# Mutations in a nanobody designed against a nitrogen fixation protein

The target was a nitrogen fixation protein from Pseudomonadota.

Target sequence: MKIGVSSQNFRTITGHAGKARRFFVYAVEGDNNFAEIDRIDLPKTESMHEANPYAPHPLDALDVLITGGCGDGFVGKMARRGVQVVRTGMTDPLEAVAYFVRGEALPPPGAEADDHDHDHHHDEGGCGCSHRA

Starting nanobody, numbered sequentially along the chain: QVQLVESGGGLVQAGGSLRLSCAASGIELPIKKMGWYRQAPGKERELVAGISIRLGRTYYADSVKGRFTISRDNAKNTVYLQMNSLKPEDTAVYYCAALDETSLYEWYWGQGTQVTVSS

Predicted structure:
Amino acid sequence: MKIGVSSQNFRTITGHAGKARRFFVYAVEGDNNFAEIDRIDLPKTESMHEANPYAPHPLDALDVLITGGCGDGFVGKMARRGVQVVRTGMTDPLEAVAYFVRGEALPPPGAEADDHDHDHHHDEGGCGCSHRA
Amino acid sequence: QVQLVESGGGLVQAGGSLRLSCAASGIELPIKKMGWYRQAPGKERELVAGISIRLGRTYYADSVKGRFTISRDNAKNTVYLQMNSLKPEDTAVYYCAALDETSLYEWYWGQGTQVTVSS
């Protein structure tokens, strides 16, 4: 099982998964063990937001994608590609992967990250709107 | 050496059915995902259907959902695409694709099989 974590700084879990270009990649090795095996660093034109939504994509290699946030449209898009999206308020990639591998519920994104609970009514493939213009 | 061999393409009238097969050989590691893409003239290659082997899930493009069914032979690295209620817009070259557990960016592709749906 391969688990991706969106991380624009390669230190913490970040949101905006549809526009994200950088991801940690972990492989599950059994008995709740896992290891970082790769990192994805997409070209500017190859985020899921920018890429052809029907073409093969590097994120297709994942079984699960953990992110700080995205819209419901993005969740559906990834599900149609065989990738489960998990949103979390956790900031530590290793801790989040450990929770997932153990079957523990990941803490959801905090409500304070958004001005409102209405963060999924924007464009398809968008992230949650933490800052309404 | 990984090889994917498609078969079952052909000419069919609108409303008809075809069944595509894809046999995979030369794969030394477990297959993670297998599926079908198609390319119509003047269009980019697009996802049709796939199977996540590890998660046991099937997935479909919206345009074929309810009409096409993907399945796998458990004893072989073989997938099938049952295509029912075919429409002229389904006319394309259909490619089998596979991702083994070691591939992050590389999909293995078959040579393609032509499906032509006449009105």

All structures and binding outcomes here were computed, with no affinity measurements behind them.

## Arginine in place of Lys33, asparagine in place of Leu55

The binder's Lys33, in CDR1, hydrogen-bonded to the target backbone at Asp60, Leu62, Arg81 and Gly82. Leu55, in CDR2, rested against target Asp63.

Predicted affinity fell, so the starting design remained the parent, the design on which further mutations were made. The variant could not be placed reliably on the target, leaving the cause unclear.

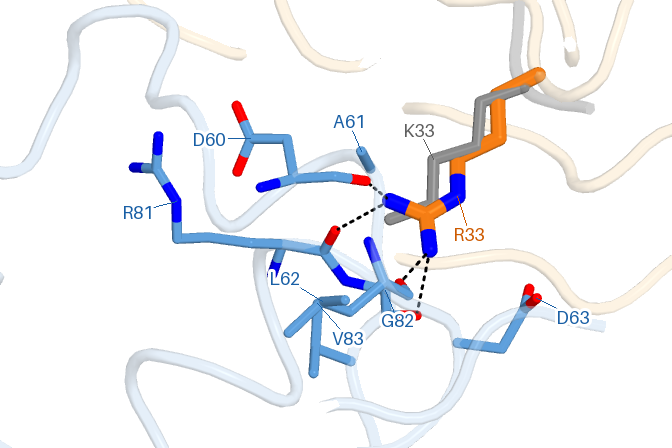
Arginine (orange) in place of Lys33 (gray), with target residues in blue, including Asp60, Leu62, Arg81 and Gly82. Here and below, any dashes link polar atoms that lie close in one sampled model; the text follows the consensus of the predictions, so the two can differ.

## Arginine in place of Lys33, phenylalanine in place of Tyr59

The same mutation of the backbone-binding lysine was paired with removal of the hydroxyl from CDR2's Tyr59, which lay against target Arg80, Arg81 and Gly82.

Predicted binding was essentially unchanged, and the parent stayed. Although the binding geometry was again uncertain, the result suggested that arginine was tolerable and cast suspicion on the previous variant's asparagine.

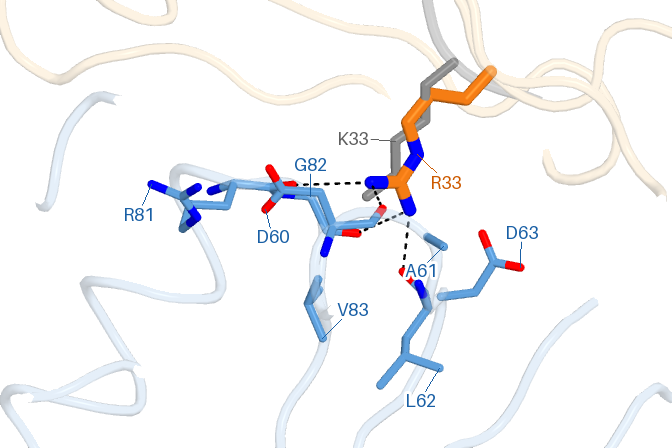
Arginine in place of Lys33, with target Asp60 to Asp63 and Arg81 to Val83.

## Isoleucine in place of both Leu104 and Tyr105

In CDR3, Leu104 touched target Asp38, while Tyr105 leaned on target Ile40 and Pro58.

The modelled interaction got weaker, and neither mutation was kept. No dependable structure emerged. Isoleucine branches near the backbone and lacks tyrosine's broad ring, so the loop may have covered this patch less well.

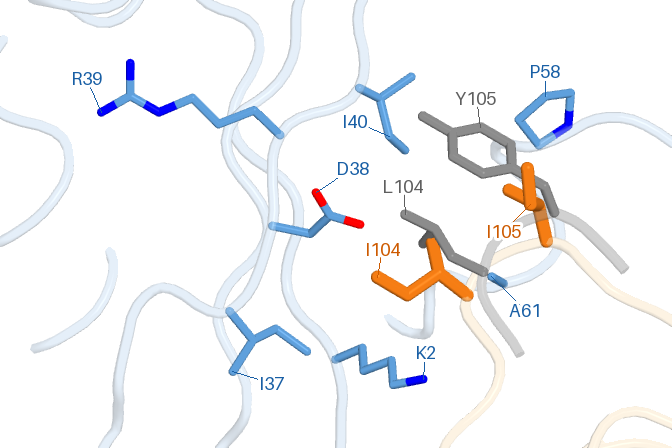
Isoleucine in place of Leu104 and Tyr105, near target Asp38, Ile40 and Pro58.

## Arginine in place of Lys32

Lys32 of CDR1 formed a salt bridge with target Asp63, hydrogen-bonded to the backbone of target Ala61, and touched both that alanine and the adjoining Leu62.

Predicted affinity rose sharply, and this variant became the parent. Arg32 preserved the salt bridge and hydrogen bond and now lay against target Lys2, despite their like charges. Its flat guanidinium group, with several hydrogen-bond donors, may have engaged the carboxylate and backbone together more easily. The gain came even though framework Leu47 lost a backbone hydrogen bond with target Tyr54.

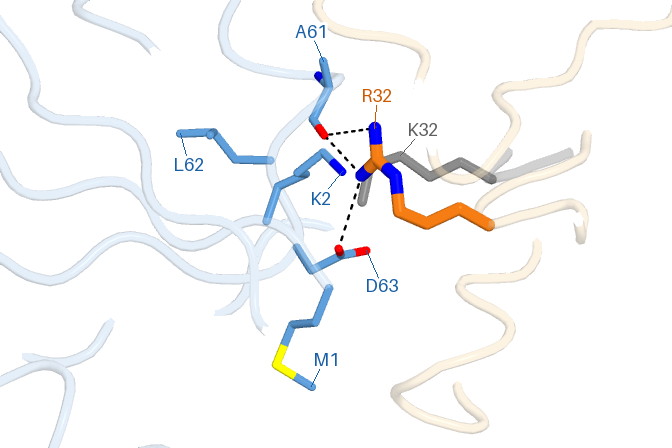
Arginine in place of Lys32, beside target Lys2, Ala61 and Asp63.

## Tryptophan in place of Arg32, asparagine in place of Tyr105

The binder's Arg32 spanned target Lys2, Ala61 and Asp63. Its Tyr105 now hydrogen-bonded to target Asp38 as well as touching target Ile40 and Pro58.

The predicted effect was negative, and the pair was dropped. Trp32 retained the bond to target Ala61 but could not form a salt bridge, while Asn105 only grazed target Pro58. Either the missing charge or the missing tyrosine ring could have been responsible.

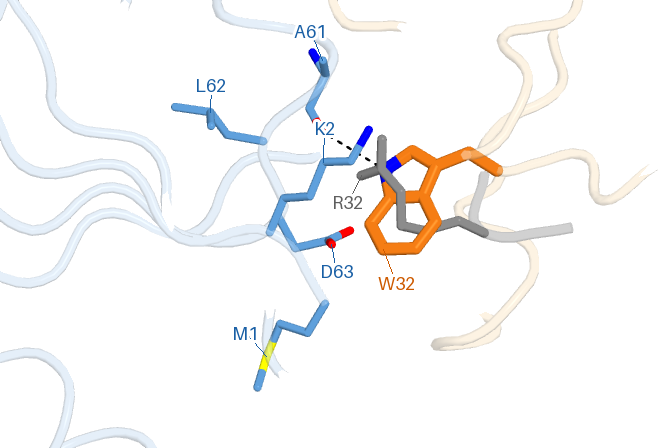
Tryptophan in place of Arg32, with target Met1, Lys2, Ala61 and Asp63.

## Proline in place of Tyr59, valine in place of Glu101

The binder's Tyr59 covered target Arg80 to Gly82, and Glu101 of CDR3 hydrogen-bonded through its own backbone to target Lys2.

This variant had lower predicted affinity and was set aside. Both new residues kept those contacts, and binder Arg57 gained a hydrogen bond to the backbone of target Asp63, so the contacts did not explain the decline. Proline, lacking a backbone NH, may have strained its strand.

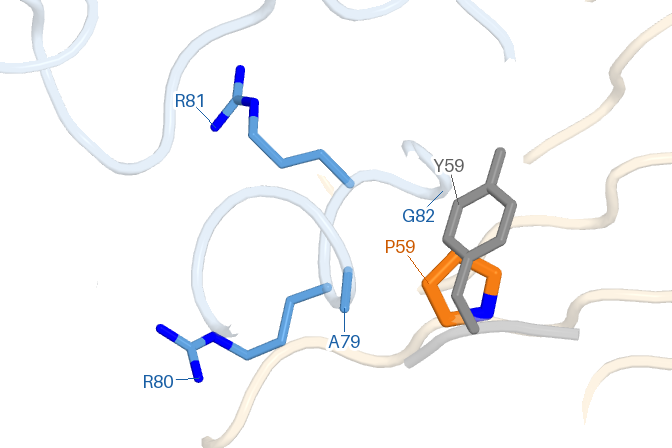
Proline in place of Tyr59, next to target Arg80, Arg81 and Gly82.

## Tyrosine in place of Lys33, phenylalanine in place of Tyr105

In the parent, Lys33 bonded to the target backbone at Asp60, Leu62 and Gly82 and touched target Asp63. Binder Tyr105 sat on target Asp38, Ile40 and Pro58, hydrogen-bonding to the aspartate.

Predicted binding was much weaker, and the parent was retained. Without a trustworthy model of the complex, the explanation was tentative: a rigid tyrosine probably could not serve several backbone carbonyls as a flexible, positive side chain could, and phenylalanine had no hydroxyl to offer the aspartate.

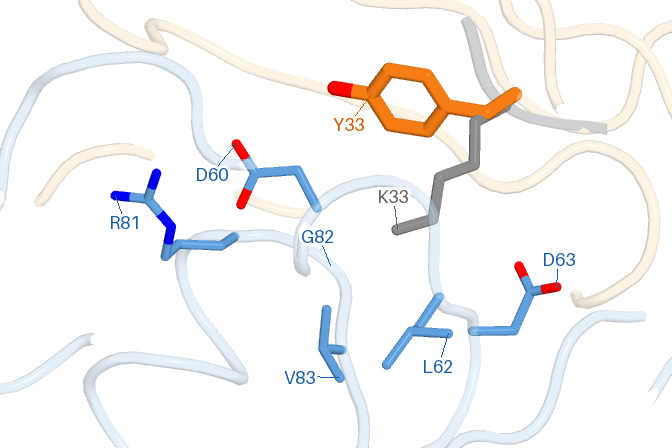
Tyrosine in place of Lys33, overlaid on the parent's pose, with target Asp60, Leu62 and Gly82.

## Isoleucine in place of Leu99

Leu99, in CDR3, made a nonpolar contact with target Ala61.

Predicted affinity held about level, so leucine stayed. Ile99 touched the same alanine, and binder Lys33 regained its backbone bond to target Arg81. Either isomer apparently suited this small surface.

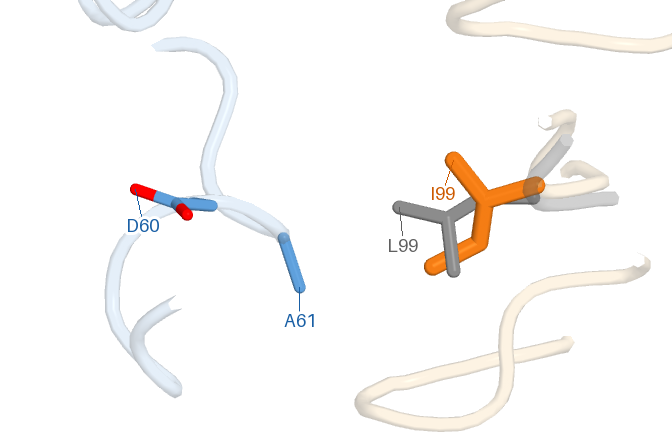
Isoleucine in place of Leu99, beside target Asp60 and Ala61.

## Asparagine in place of Ser52, leucine in place of Asp100

Ser52 of CDR2 only brushed target Asp63, and Asp100 of CDR3 had no lasting target contact.

The modelled interaction got stronger, and both mutations entered the parent. The binder's new Asn52 hydrogen-bonded to target Asp63 and the backbone of target Gly82. Elsewhere in the binder, Leu47 recovered its backbone bond and Leu104 reached target Lys2 and Val25, while Leu55 and Trp107 lost packing. The longer amide plausibly bridged a gap that serine could not, though removing a negative charge near an acidic surface may also have helped.

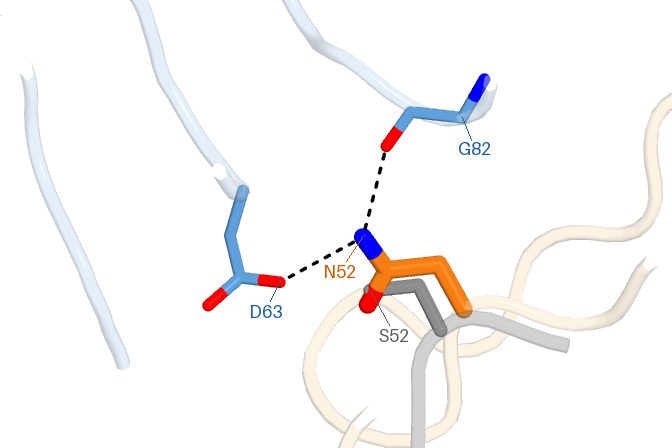
Asparagine in place of Ser52, with target Asp63 and Gly82.

## Phenylalanine in place of Leu55, serine in place of Glu101

Binder Leu55 now just skimmed target Met1, Asp63, Val64 and Gln84. Binder Glu101 hydrogen-bonded to the backbone of target Met1 and, through its own backbone, to target Lys2.

Predicted affinity fell steeply, and the variant was discarded. Phe55 pressed against target Met1 and Asp63, Ser101 kept only the bond to target Lys2, and binder Asn52 lost its bond to target Gly82. The bulky ring may have displaced CDR2, or the loss of negative charge near the target's amino terminus may have been costly.

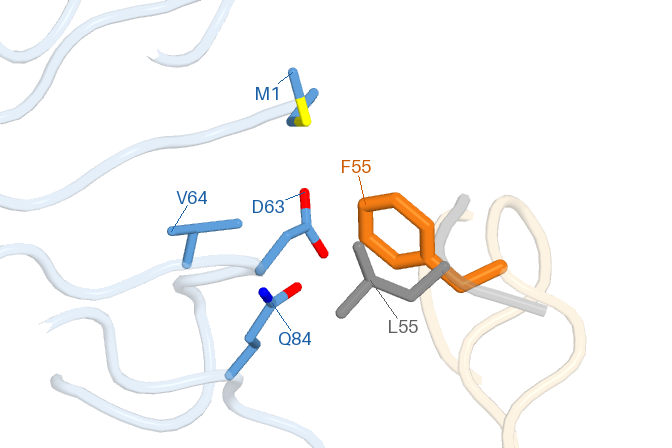
Phenylalanine in place of Leu55, among target Met1, Asp63, Val64 and Gln84.

## Serine in place of Pro30, lysine in place of Glu106

Neither Pro30 in CDR1 nor Glu106 in CDR3 touched the target consistently.

The predicted effect was positive, and both mutations were carried forward. The new residues made no steady contact either, but binder Leu104, Tyr105 and Trp107 settled against target Ala61, Pro58 and Asp60, respectively, while binder Glu46 and Glu101 lost contacts. An indirect effect of loop flexibility or overall charge seemed plausible.

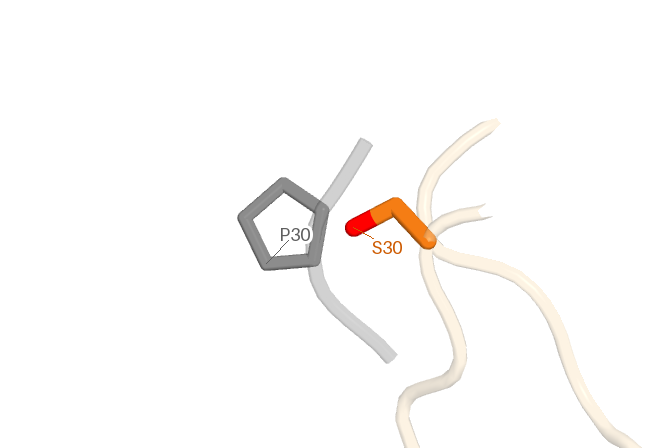
Serine in place of Pro30, with no target residue near enough to show.

## Valine in place of Arg54

Arg54, in CDR2, lay against target Asp63 without forming a salt bridge.

Predicted binding was stronger, making this variant the parent. Val54 touched target Met1 as well as Asp63, and packing elsewhere was rearranged, with both gains and losses. A compact nonpolar group may have fitted this edge without the cost of immobilizing a long side chain.

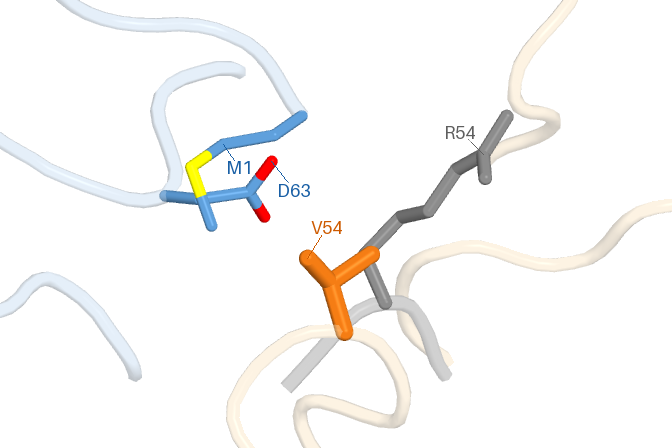
Valine in place of Arg54, beside target Met1 and Asp63.

## Phenylalanine in place of Val54, leucine in place of Arg57

Within CDR2, Val54 contacted target Met1 and Asp63, whereas Arg57 scarcely reached target Gln84.

Predicted affinity was lower, and the parent stood. Phe54 touched only target Met1, and Leu57 had no stable contact. The ring may have been too large for the space, although the loss of Arg57 could also have mattered.

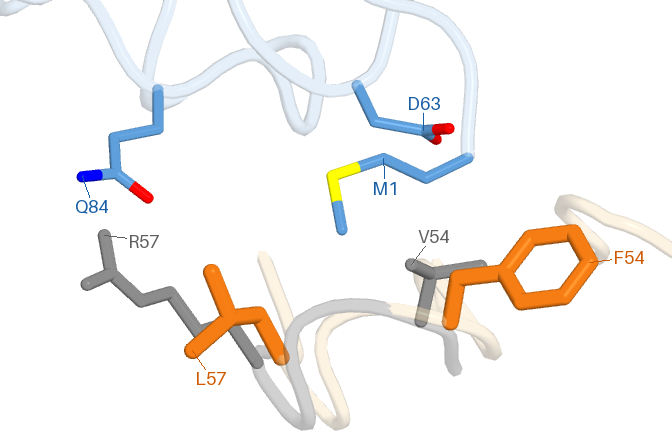
Phenylalanine in place of Val54 and leucine in place of Arg57, with target Met1, Asp63 and Gln84.

## Serine in place of Thr102, asparagine in place of Ser103

In CDR3, Thr102 had no persistent target contact, and Ser103 made only a glancing one with target Lys2.

Predicted affinity rose, and the pair joined the parent. Neither new residue engaged the target steadily, so the loop may have shifted. Binder Lys33 gained a backbone bond to target Arg81 and contact with target Gly82, and binder Leu99 moved from target Ala61 to Asp60. Binder Glu101 lost its backbone bond, and Leu104 left target Val25.

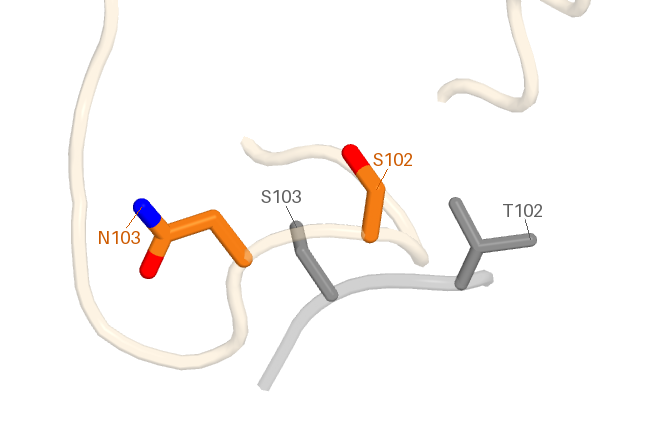
Serine in place of Thr102 and asparagine in place of Ser103, with no target residue close enough to draw.

## Arginine in place of Lys33

The binder's Lys33, bonded to the target backbone at Asp60, Leu62, Arg81 and Gly82, was this time mutated alone.

The predicted effect was neutral, and lysine was retained. Arg33 reproduced the same contacts, suggesting that either positive hydrogen-bond donor suited this site.

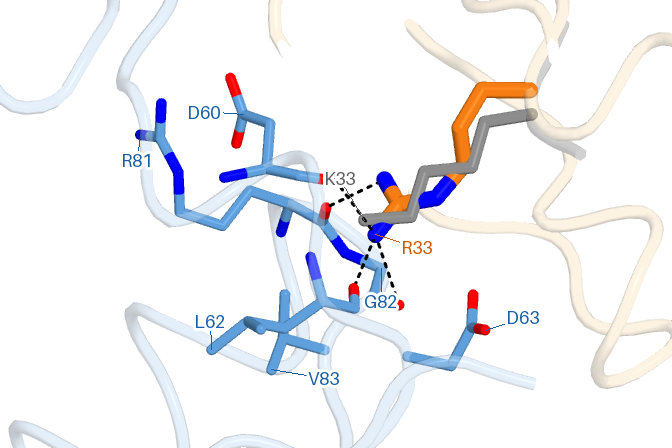
Arginine in place of Lys33, among target Asp60, Leu62, Arg81 and Gly82.

## The resulting design

The best design carried Ser30, Arg32, Asn52, Val54, Leu100, Ser102, Asn103 and Lys106. Its predicted binding was far stronger than the starting nanobody's, and its interface was modelled with confidence.

Final sequence: QVQLVESGGGLVQAGGSLRLSCAASGIELSIRKMGWYRQAPGKERELVAGINIVLGRTYYADSVKGRFTISRDNAKNTVYLQMNSLKPEDTAVYYCAALLESNLYKWYWGQGTQVTVSS

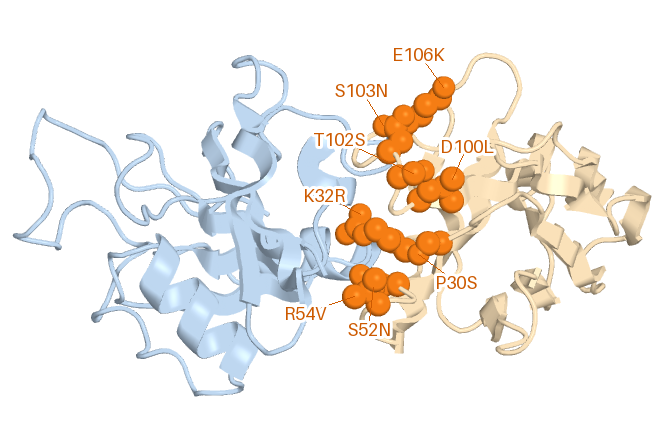
The final complex, with the target pale blue, the binder pale orange and the mutated side chains as orange spheres.

## What this target wants from a binder

The predictions favored hydrogen-bond donors around target Asp63 and the nearby backbone. On the binder, that meant arginine at 32, the largest gain from a single mutation, and lysine or arginine at 33. Asparagine at 52 joined this network, though it was never tested alone.

Around that polar center, the models favored compact valine at binder position 54 and accepted leucine or isoleucine at 99. Binder Tyr59 covered target Arg80 to Gly82, binder Tyr105 covered target Asp38, Ile40 and Pro58, and binder Tyr37, Trp107 and Trp109 gathered around target Pro56. Binder Glu101 and Asp62 added salt bridges to target Lys2 and Arg80, respectively.

The predictions disfavored variants with aromatic rings at binder positions 32, 33, 54 or 55, asparagine at 55, proline at 59, or replacements for Glu101, Leu104 or Tyr105. Each of those mutations came with a second one, so they are choices to treat cautiously rather than isolated causes.